User: How does this antibody Fv sit on its target, a type II toxin-antitoxin RelE/ParE family toxin from Varibaculum?

Target: MSARYTVSYTRAAYNDLRGISSYISNSLLAPESAKRQTENLREQIRDLDTLPLRYPLVGWEPWRSMGIRRVAAGKYVIFYEVDENQEKVEVIRVVYSGRNLEEITKDLEK

Starting design: VH: QVQLVESGAEVKKPGSSVKVSCKASGGTFSDAEDSWVRQAPGRGLEWMGRFSLSRDRANYAQNFPGRVTITADKSTSTVYMELRSLTSDDTAVYYCARIDELFVLAVWGQGTMVTVSS VL: AIRMTQSPSTLSASVGDRVTITCRASQTILPALAWYQQKPGKAPKLLIYDADILQSGVPSRFSGSGSGTEFTLTISSLQPDDFATYYCQQYYDVNLYTFGQGTRLEIK

Computed backbone of the complex, before any changes:
């Protein structure tokens, strides 16, 4: 049977989500599409409680060696880490997919 | 603004089940996520589970193993919570609450009193 | 599950008093903490989210602080409308929410 993992987030990831939510709320050009993107982010994060190893490792260091994985959610990428022994998933960052994702590694705190 | 209106009070016998409804008005229902929270008289709040309309999927608290089912009817903008195998310990007010995009329980229904007595 | 413990369980105070209610989590929950006010026969009302952000329409005499595992709710000058039960709640675990046991604030 598949384990069900605890899913949580770092302060940086939560601040990312707050920033995205604030940006979407202030951008009224396509409010239904913006709301759907926010919902998809929330639900993609919640869905990491099962089979969290199904998404690929990032392709760059040091994150690959740290075991950090990525999954797309609309225009955003969710970076997360899996602790199989403790059955925990931690969302590290949520970023716009048009950014240079490797440079984000250099700026991140845990 | 979203408003959540729950079904009326219920009196049930031990061993039976109860199904409480929560009808949403205002806002968009198809992207909604609603939780159920109960409160026994004089007691604290207890999260029971949630339902995601977009995923058509529920998650449940471990304190109710196999006894709770949360479902939805998109055509009536209504979420349902069914609690089975009732005992007097299930006497409580049952609230529905809307989870926002930041995981916060921001909007609450008025509560439904369920009394379980013989 | 993340256990939330409030103190005190009951607090007696007078109008105009400064009161502080404490909430402790069994592990770090960063800023993912909300405070609710509940009056008899009414649903809980969100006061504070992210540990220290006031919900719209909540009087400025309410404030929150804390991080990690220790959090406080403060009412700077108690008003008659503030006699209620207060709950903290964590949403750090996105699939399993837990509440503190509540603090009943009574008139002295």
């Amino acid at each position: 049977m598949s384990a069900r993992y605890t899913v949580s987030y770092t302060r940086a990831a939560y601040n990312d989500l707050r920033g995205i939510s604030s940006y979407i709320s202030n951008s009224l050009l396509a409010p239904e599409s913006a709301k759907r993107q926010t919902e998809n982010l929330r639900e993609q994060i919640r869905d990491l409680d099962t089979l969290p190893l199904r998404y690929p490792l990032v392709g760059w260091e040091p994150w690959r060696s740290m075991g950090i994985r990525r999954v797309a959610a609309g225009k955003y990428v969710i970076f997360y880490e899996v602790d199989e022994n403790q059955e925990k998933v931690e969302v590290i960052r949520v970023v716009y997919s048009g950014r240079n994702l490797e440079e984000i590694t250099k700026d991140l705190e845990k | 603004q979203v408003q959540l209106v729950e079904s009326g009070a219920e009196v049930k016998k031990p061993g039976s089940s109860v199904k409480v409804s929560c009808k949403a008005s205002g806002g968009t229902f198809s992207d909604a996520e609603d939780s159920w929270v109960r409160q026994a008289p004089g007691r604290g709040l207890e999260w029971m589970g949630r339902f995601s309309l977009s995923r058509d999927r529920a998650n449940y608290a471990q304190n109710f193993p196999g006894r709770v089912t949360i479902t939805a009817d998109k055509s009536t903008s209504t979420v349902y919570m069914e609690l089975r195998s009732l005992t007097s310990d299930d006497t409580a007010v049952y609230y529905c609450a809307r989870i926002d995009e930041l995981f916060v329980l921001a909007v609450w229904g008025q509560g439904t009193m369920v009394t379980v007595s013989s | 599950a993340i256990r939330m413990t409030q103190s005190p369980s009951t607090l007696s105070a007078s109008v105009g008093d400064r009161v502080t209610i404490t909430c402790r989590a069994s592990q770090t929950i960063l800023p993912a903490l909300a405070w609710y006010q509940q009056k008899p026969g009414k649903a809980p009302k969100l006061l504070i989210y992210d540990a220290d952000i006031l919900q719209s329409g909540v009087p400025s005499r309410f404030s929150g602080s804390g991080s990690g595992t220790e959090f406080t709710l403060t009412i700077s000058s108690l008003q008659p409308d503030d006699f209620a039960t207060y709950y903290c709640q964590q949403y750090y675990d996105v699939n399993l929410y837990t509440f503190g046991q509540g603090t009943r604030l009574e008139i002295k």

Reply: All structures and outcomes here come from a prediction model, with no binding measurements behind them. Numbering is sequential along each chain, and residues without a heavy-chain or light-chain label are the target's.

Heavy-chain loops form salt bridges with helical Arg42, Glu43, Arg46 and Asp47. Light-chain CDR3 lies along the strand from Val7 to Tyr9 and also reaches Arg46.

User: What happens with heavy-chain Thr28 to Ile and heavy-chain Arg57 to Lys?

Reply: The threonine grazes Glu32 and Lys35, while the CDR2 arginine pairs with Asp47 and Asp49. Predicted affinity is about unchanged, so the start remains the current lead. Closer packing by isoleucine may offset the lost Asp49 salt bridge.

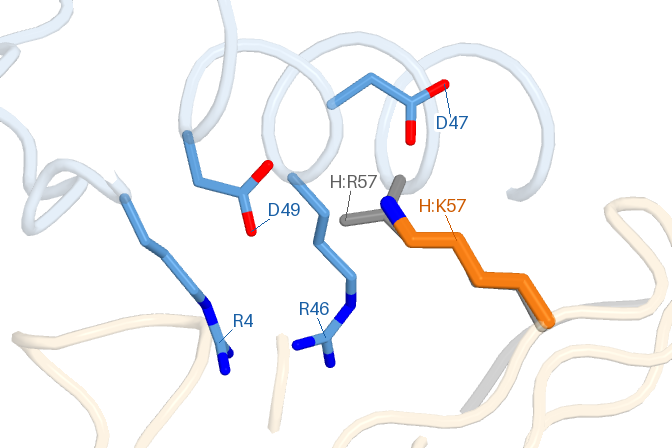
Heavy-chain Arg57 to Lys, with the old side chain gray, the new one orange, and target Asp47 and Asp49 blue. Only one of the repeated predictions is pictured each time, with dashes for its possible hydrogen bonds; the text goes by what most predictions agree on, which may be fewer bonds.

User: And heavy-chain Arg57 to Glu with light-chain Tyr92 to Lys?

Reply: The arginine holds those aspartates, and the tyrosine hydrogen-bonds to Ser8, Tyr9 and Glu90. Predicted affinity is lower. Glutamate probably repels Asp47, and lysine keeps only packing against Ser8.

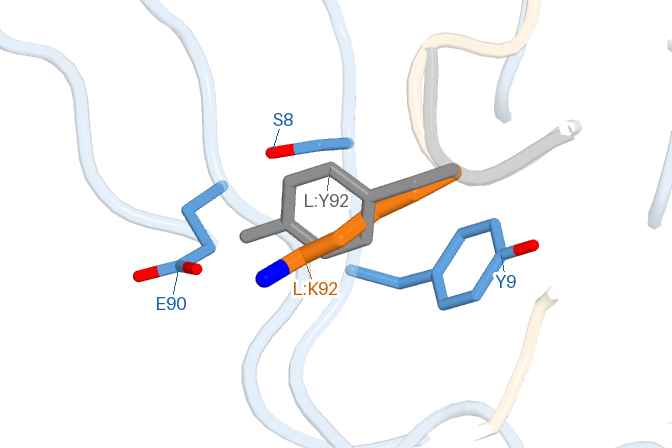
Light-chain Tyr92 to Lys beside target Ser8, Tyr9 and Glu90.

User: Light-chain Tyr91 to Glu with light-chain Asn95 to Tyr?

Reply: The original tyrosine contacts Tyr9 and Tyr14; the asparagine hydrogen-bonds to Asp49 and the Arg46 backbone. This step is computed to be highly unfavorable. No reliable pose emerges, so contacts cannot explain why.

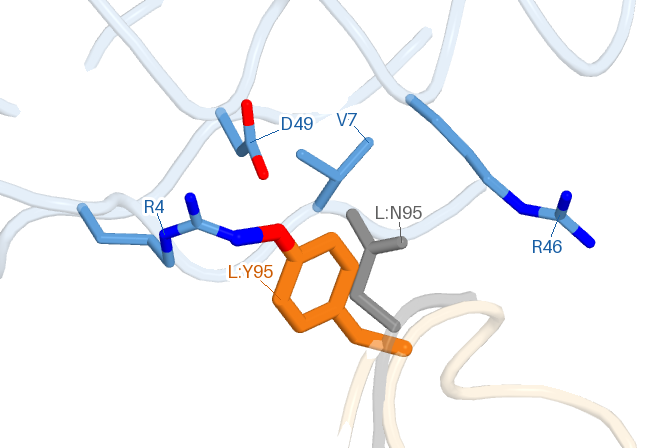
Light-chain Asn95 to Tyr near target Arg46 and Asp49.

User: What about light-chain Asp93 to Glu and light-chain Leu96 to Arg?

Reply: In CDR3, the aspartate skims Thr6 and Val7, and the leucine has no lasting contact. Predicted affinity is higher, making this the current lead. Both new side chains rest against Thr6, and light-chain Asn95 gains hydrogen bonds to the Tyr5 and Val7 backbone. Longer side chains may reach this strand more easily.

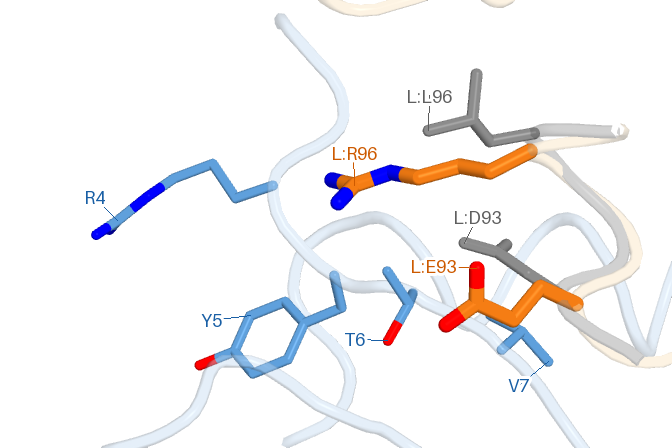
Light-chain Asp93 to Glu and light-chain Leu96 to Arg near target Thr6.

User: Then light-chain Glu93 to Leu, with light-chain Arg96 to Leu?

Reply: Both currently lean on Thr6. The pair is computed to be unfavorable. The first leucine only brushes the strand and the second loses steady contact, suggesting that long polar side chains suit this edge.

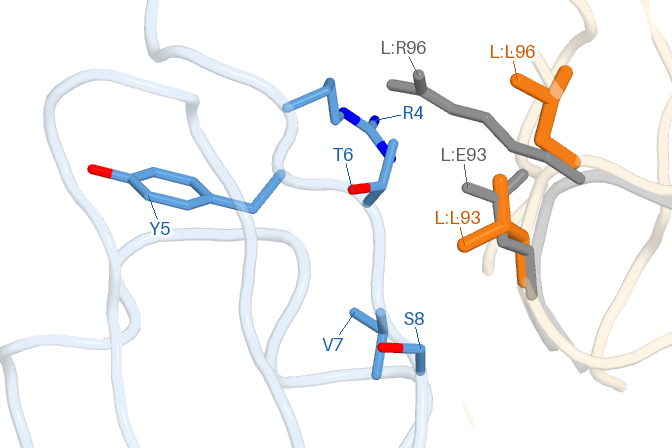
Light-chain Glu93 to Leu and light-chain Arg96 to Leu near target Thr6.

User: Light-chain Pro31 to Tyr plus light-chain Asn95 to Tyr?

Reply: The CDR1 proline meets Tyr14, and the asparagine bonds to the strand backbone. Predicted affinity is far lower, and the model cannot place the binder reliably. Both steps with tyrosine at light-chain position 95 end this way, hinting at crowding, though neither isolates it.

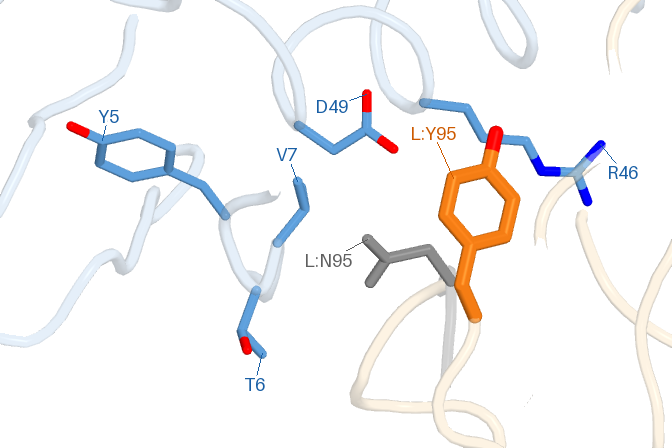
Light-chain Asn95 to Tyr near target Tyr5, Val7 and Arg46.

User: How about heavy-chain Asp100 to Glu and heavy-chain Val104 to Ile?

Reply: Neither CDR3 residue steadily touches the target. The step is computed to be favorable and becomes the current lead. The replacements make no steady contact either, but heavy-chain Glu33 and light-chain Val94 now press against Arg46, so an indirect effect on loop shape is plausible.

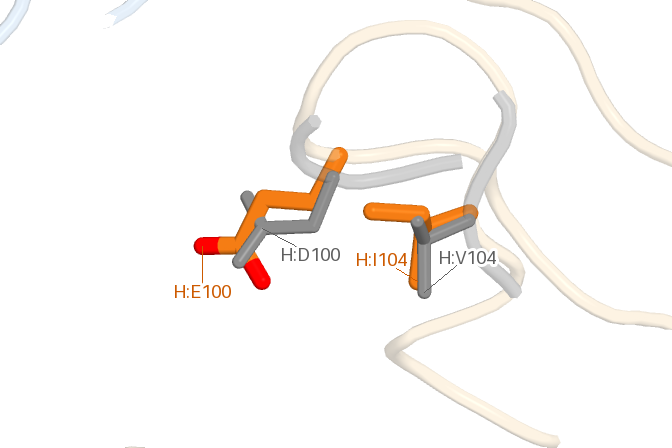
Heavy-chain Asp100 to Glu and heavy-chain Val104 to Ile, with no target residue close enough to draw.

User: Heavy-chain Phe103 to Lys with light-chain Asp50 to Leu?

Reply: The phenylalanine nestles among Tyr9, Arg42, Ile45 and Arg46; the aspartate hydrogen-bonds to Tyr14 and pairs with Arg18. Predicted affinity is much lower, with no dependable pose. Placing a positive charge between arginines and removing a salt bridge could both contribute.

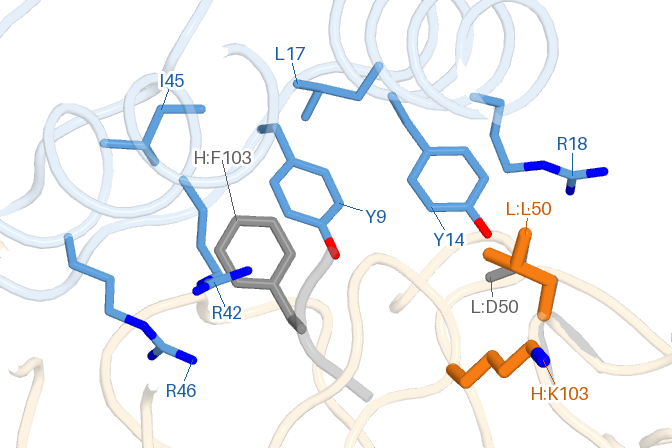
Heavy-chain Phe103 to Lys and light-chain Asp50 to Leu, overlaid on the earlier pose near target Tyr9, Arg18 and Arg46.

User: Light-chain Tyr91 to Met and light-chain Val94 to Trp?

Reply: The tyrosine's backbone bonds to Tyr9, and the valine fits against Val7, Tyr9 and Arg46. The result is computed to be strongly unfavorable. Backbone bonds to the strand survive, but tryptophan reaches Leu17, Arg42 and Ile45, apparently displacing heavy-chain Phe103, which loses its helix contacts.

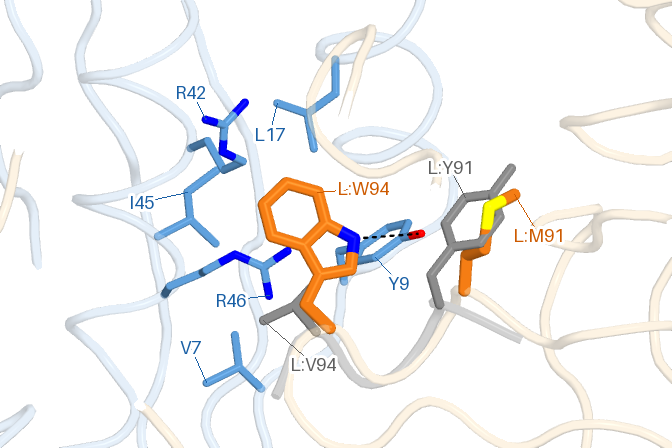
Light-chain Val94 to Trp and light-chain Tyr91 to Met near target Tyr9, Arg42 and Ile45.

User: What of light-chain Asn95 to Ala with light-chain Tyr97 to Arg?

Reply: Both originals hydrogen-bond to Arg46 in the current lead, the asparagine also to Asp49. Predicted affinity is far lower. Those bonds vanish, and the new arginine sits near Arg46, where it is probably repelled.

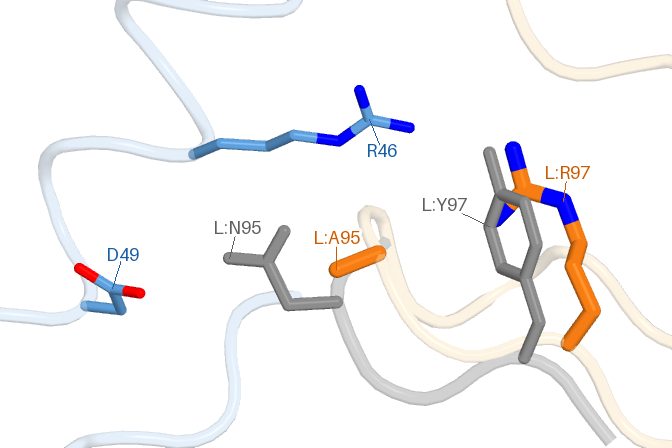
Light-chain Asn95 to Ala and light-chain Tyr97 to Arg beside target Arg46 and Asp49.

User: Light-chain Leu30 to Trp with light-chain Tyr97 to His?

Reply: The leucine lies against Tyr9, Arg11 and Tyr14, while the tyrosine bonds to Arg46. These replacements are computed to be unfavorable. Tryptophan retains only Arg11, and histidine seems too short to keep the hydrogen bond.

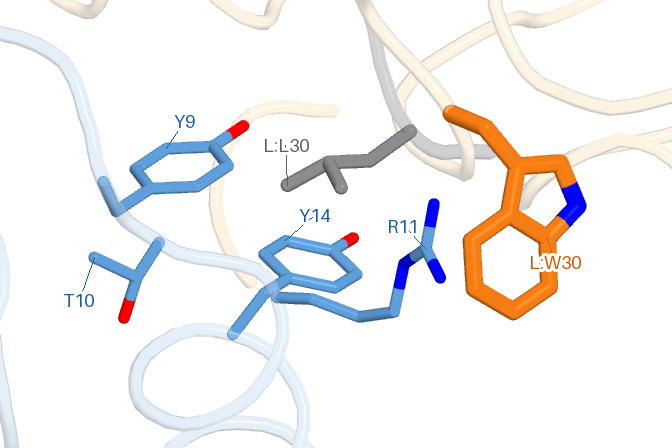
Light-chain Leu30 to Trp near target Tyr9, Arg11 and Tyr14.

User: And heavy-chain Asp31 to Asn with heavy-chain Leu53 to Pro?

Reply: The CDR1 aspartate grazes Arg36, Glu39 and Arg42; the CDR2 leucine has no stable contact. Predicted affinity is higher, and this becomes the current lead. Neither replacement engages the target closely, although light-chain Asp50 gains packing against Tyr14. The contacts leave the gain largely unexplained.

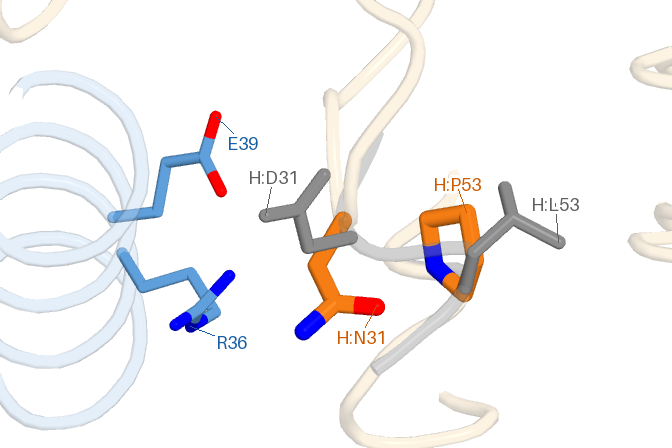
Heavy-chain Asp31 to Asn and heavy-chain Leu53 to Pro with target Arg36 and Glu39.

User: Heavy-chain Glu101 to His plus light-chain Pro31 to Asp?

Reply: The glutamate hydrogen-bonds to Ser21, and the proline rests on Tyr14. The step is computed to be neutral, so the current lead stays. Aspartate gains salt bridges to Arg11 and Arg18, perhaps offset by histidine losing the Ser21 bond.

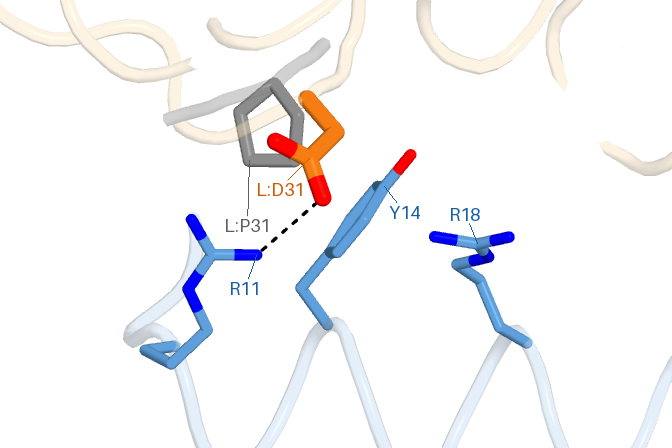
Light-chain Pro31 to Asp among target Arg11, Tyr14 and Arg18.

User: Heavy-chain Ser54 to Gly and heavy-chain Leu102 to Ala?

Reply: The serine brushes Glu43; the leucine covers Leu17 and Ser21, with its backbone bonded to Arg42. Here predicted affinity is lower. Alanine keeps the bond but loses the packing, a likely cost, and glycine makes no steady contact.

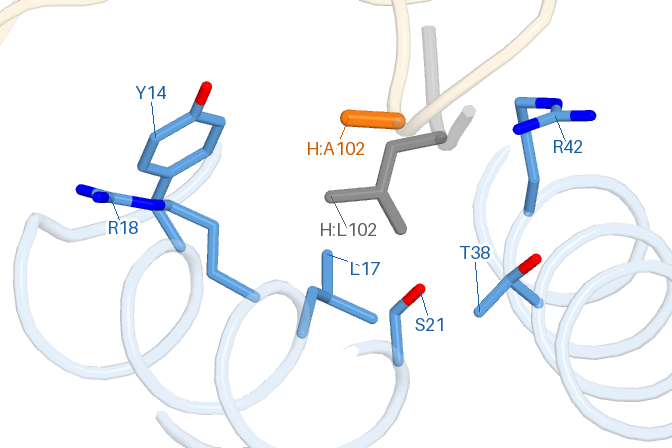
Heavy-chain Leu102 to Ala near target Leu17, Ser21 and Arg42.

User: What about heavy-chain Ile99 to Val with light-chain Ile53 to Thr?

Reply: The former sits against Arg42, and the latter just reaches Arg18. Predicted affinity hardly moves, and the pair is not kept. Both smaller residues preserve those contacts, which may explain the tolerance.

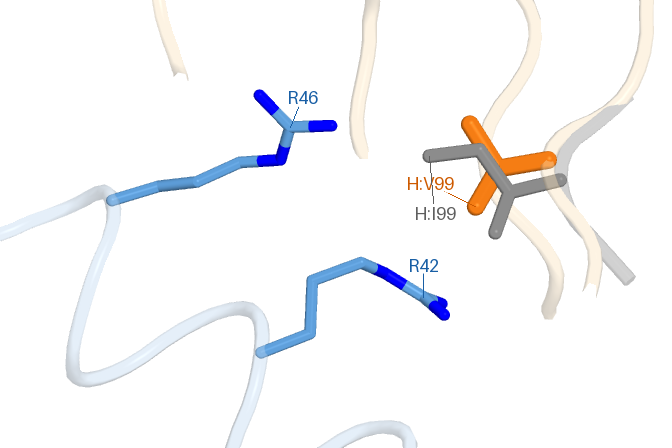
Heavy-chain Ile99 to Val beside target Arg42 and Arg46.

User: Heavy-chain Leu102 to Pro with light-chain Asn95 to Val?

Reply: The leucine contacts Leu17, Ser21 and Arg42, and the asparagine bonds to Arg46 and Asp49. This is computed to be very unfavorable. Proline shifts to Tyr14 and Arg18, and valine merely rests against Asp49. Losing hydrogen bonds at both positions probably matters.

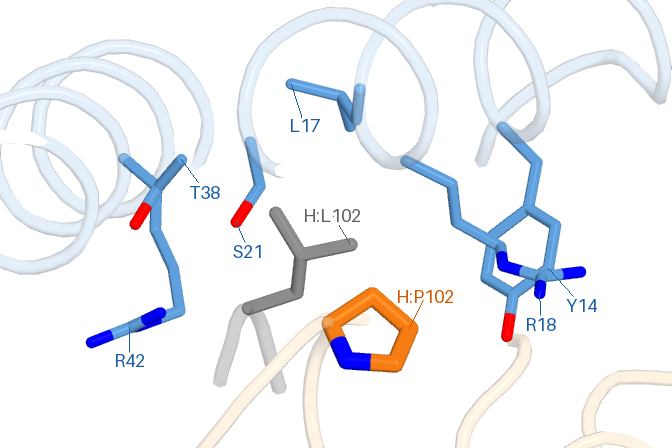
Heavy-chain Leu102 to Pro near target Tyr14, Arg18 and Arg42.

User: Heavy-chain Ile99 to Val with light-chain Leu30 to Val?

Reply: The isoleucine touches Arg42, and the leucine touches Tyr9 and Arg11. Predicted affinity is similar, leaving the current lead in place. The valines keep those contacts, so modest shortening appears tolerable.

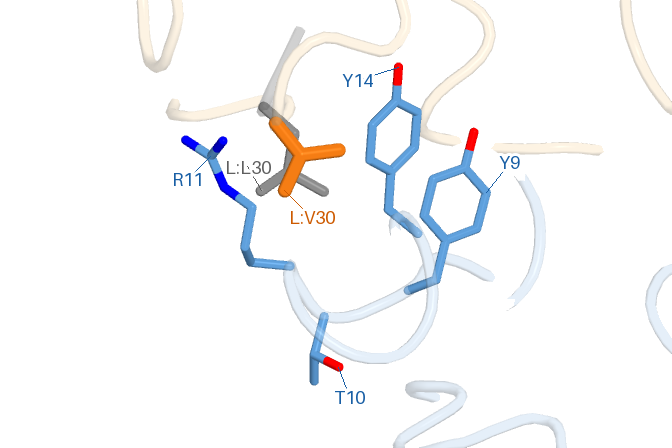
Light-chain Leu30 to Val near target Tyr9, Arg11 and Tyr14.

User: Which design comes out best?

Reply: The one carrying light-chain Glu93 and Arg96 with heavy-chain Asn31, Pro53, Glu100 and Ile104. Its modelled interface is confident, and its predicted affinity is far higher than the start's.

Final design: VH: QVQLVESGAEVKKPGSSVKVSCKASGGTFSNAEDSWVRQAPGRGLEWMGRFSPSRDRANYAQNFPGRVTITADKSTSTVYMELRSLTSDDTAVYYCARIEELFILAVWGQGTMVTVSS VL: AIRMTQSPSTLSASVGDRVTITCRASQTILPALAWYQQKPGKAPKLLIYDADILQSGVPSRFSGSGSGTEFTLTISSLQPDDFATYYCQQYYEVNRYTFGQGTRLEIK

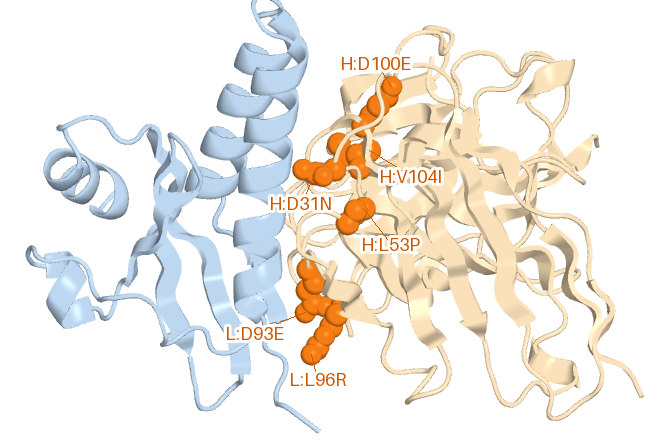
The final complex, with the target pale blue, the binder pale orange and side chains differing from the start as orange spheres.

User: What does this target want from a binder?

Reply: Replacements come in pairs, so individual roles are inferences. The predictions favor aromatic heavy-chain Phe103 beside compact light-chain Val94 around Tyr9 and Arg46, with hydrophobic heavy-chain Leu102 against Leu17. They favor hydrogen bonds to Arg46 from light-chain Asn95 and light-chain Tyr97, and long polar side chains at light-chain positions 93 and 96 beside Thr6.

Complementary charges surround this core: heavy-chain Glu33 faces Arg42 and Arg46, light-chain Asp50 faces Arg18, and heavy-chain CDR2 arginines face Glu43, Asp47 and Asp49. The predictions argue against adding like charges near Arg46 or Asp47, putting bulky rings at light-chain positions 94 and 95, and stripping the hydrogen bonds around Arg46.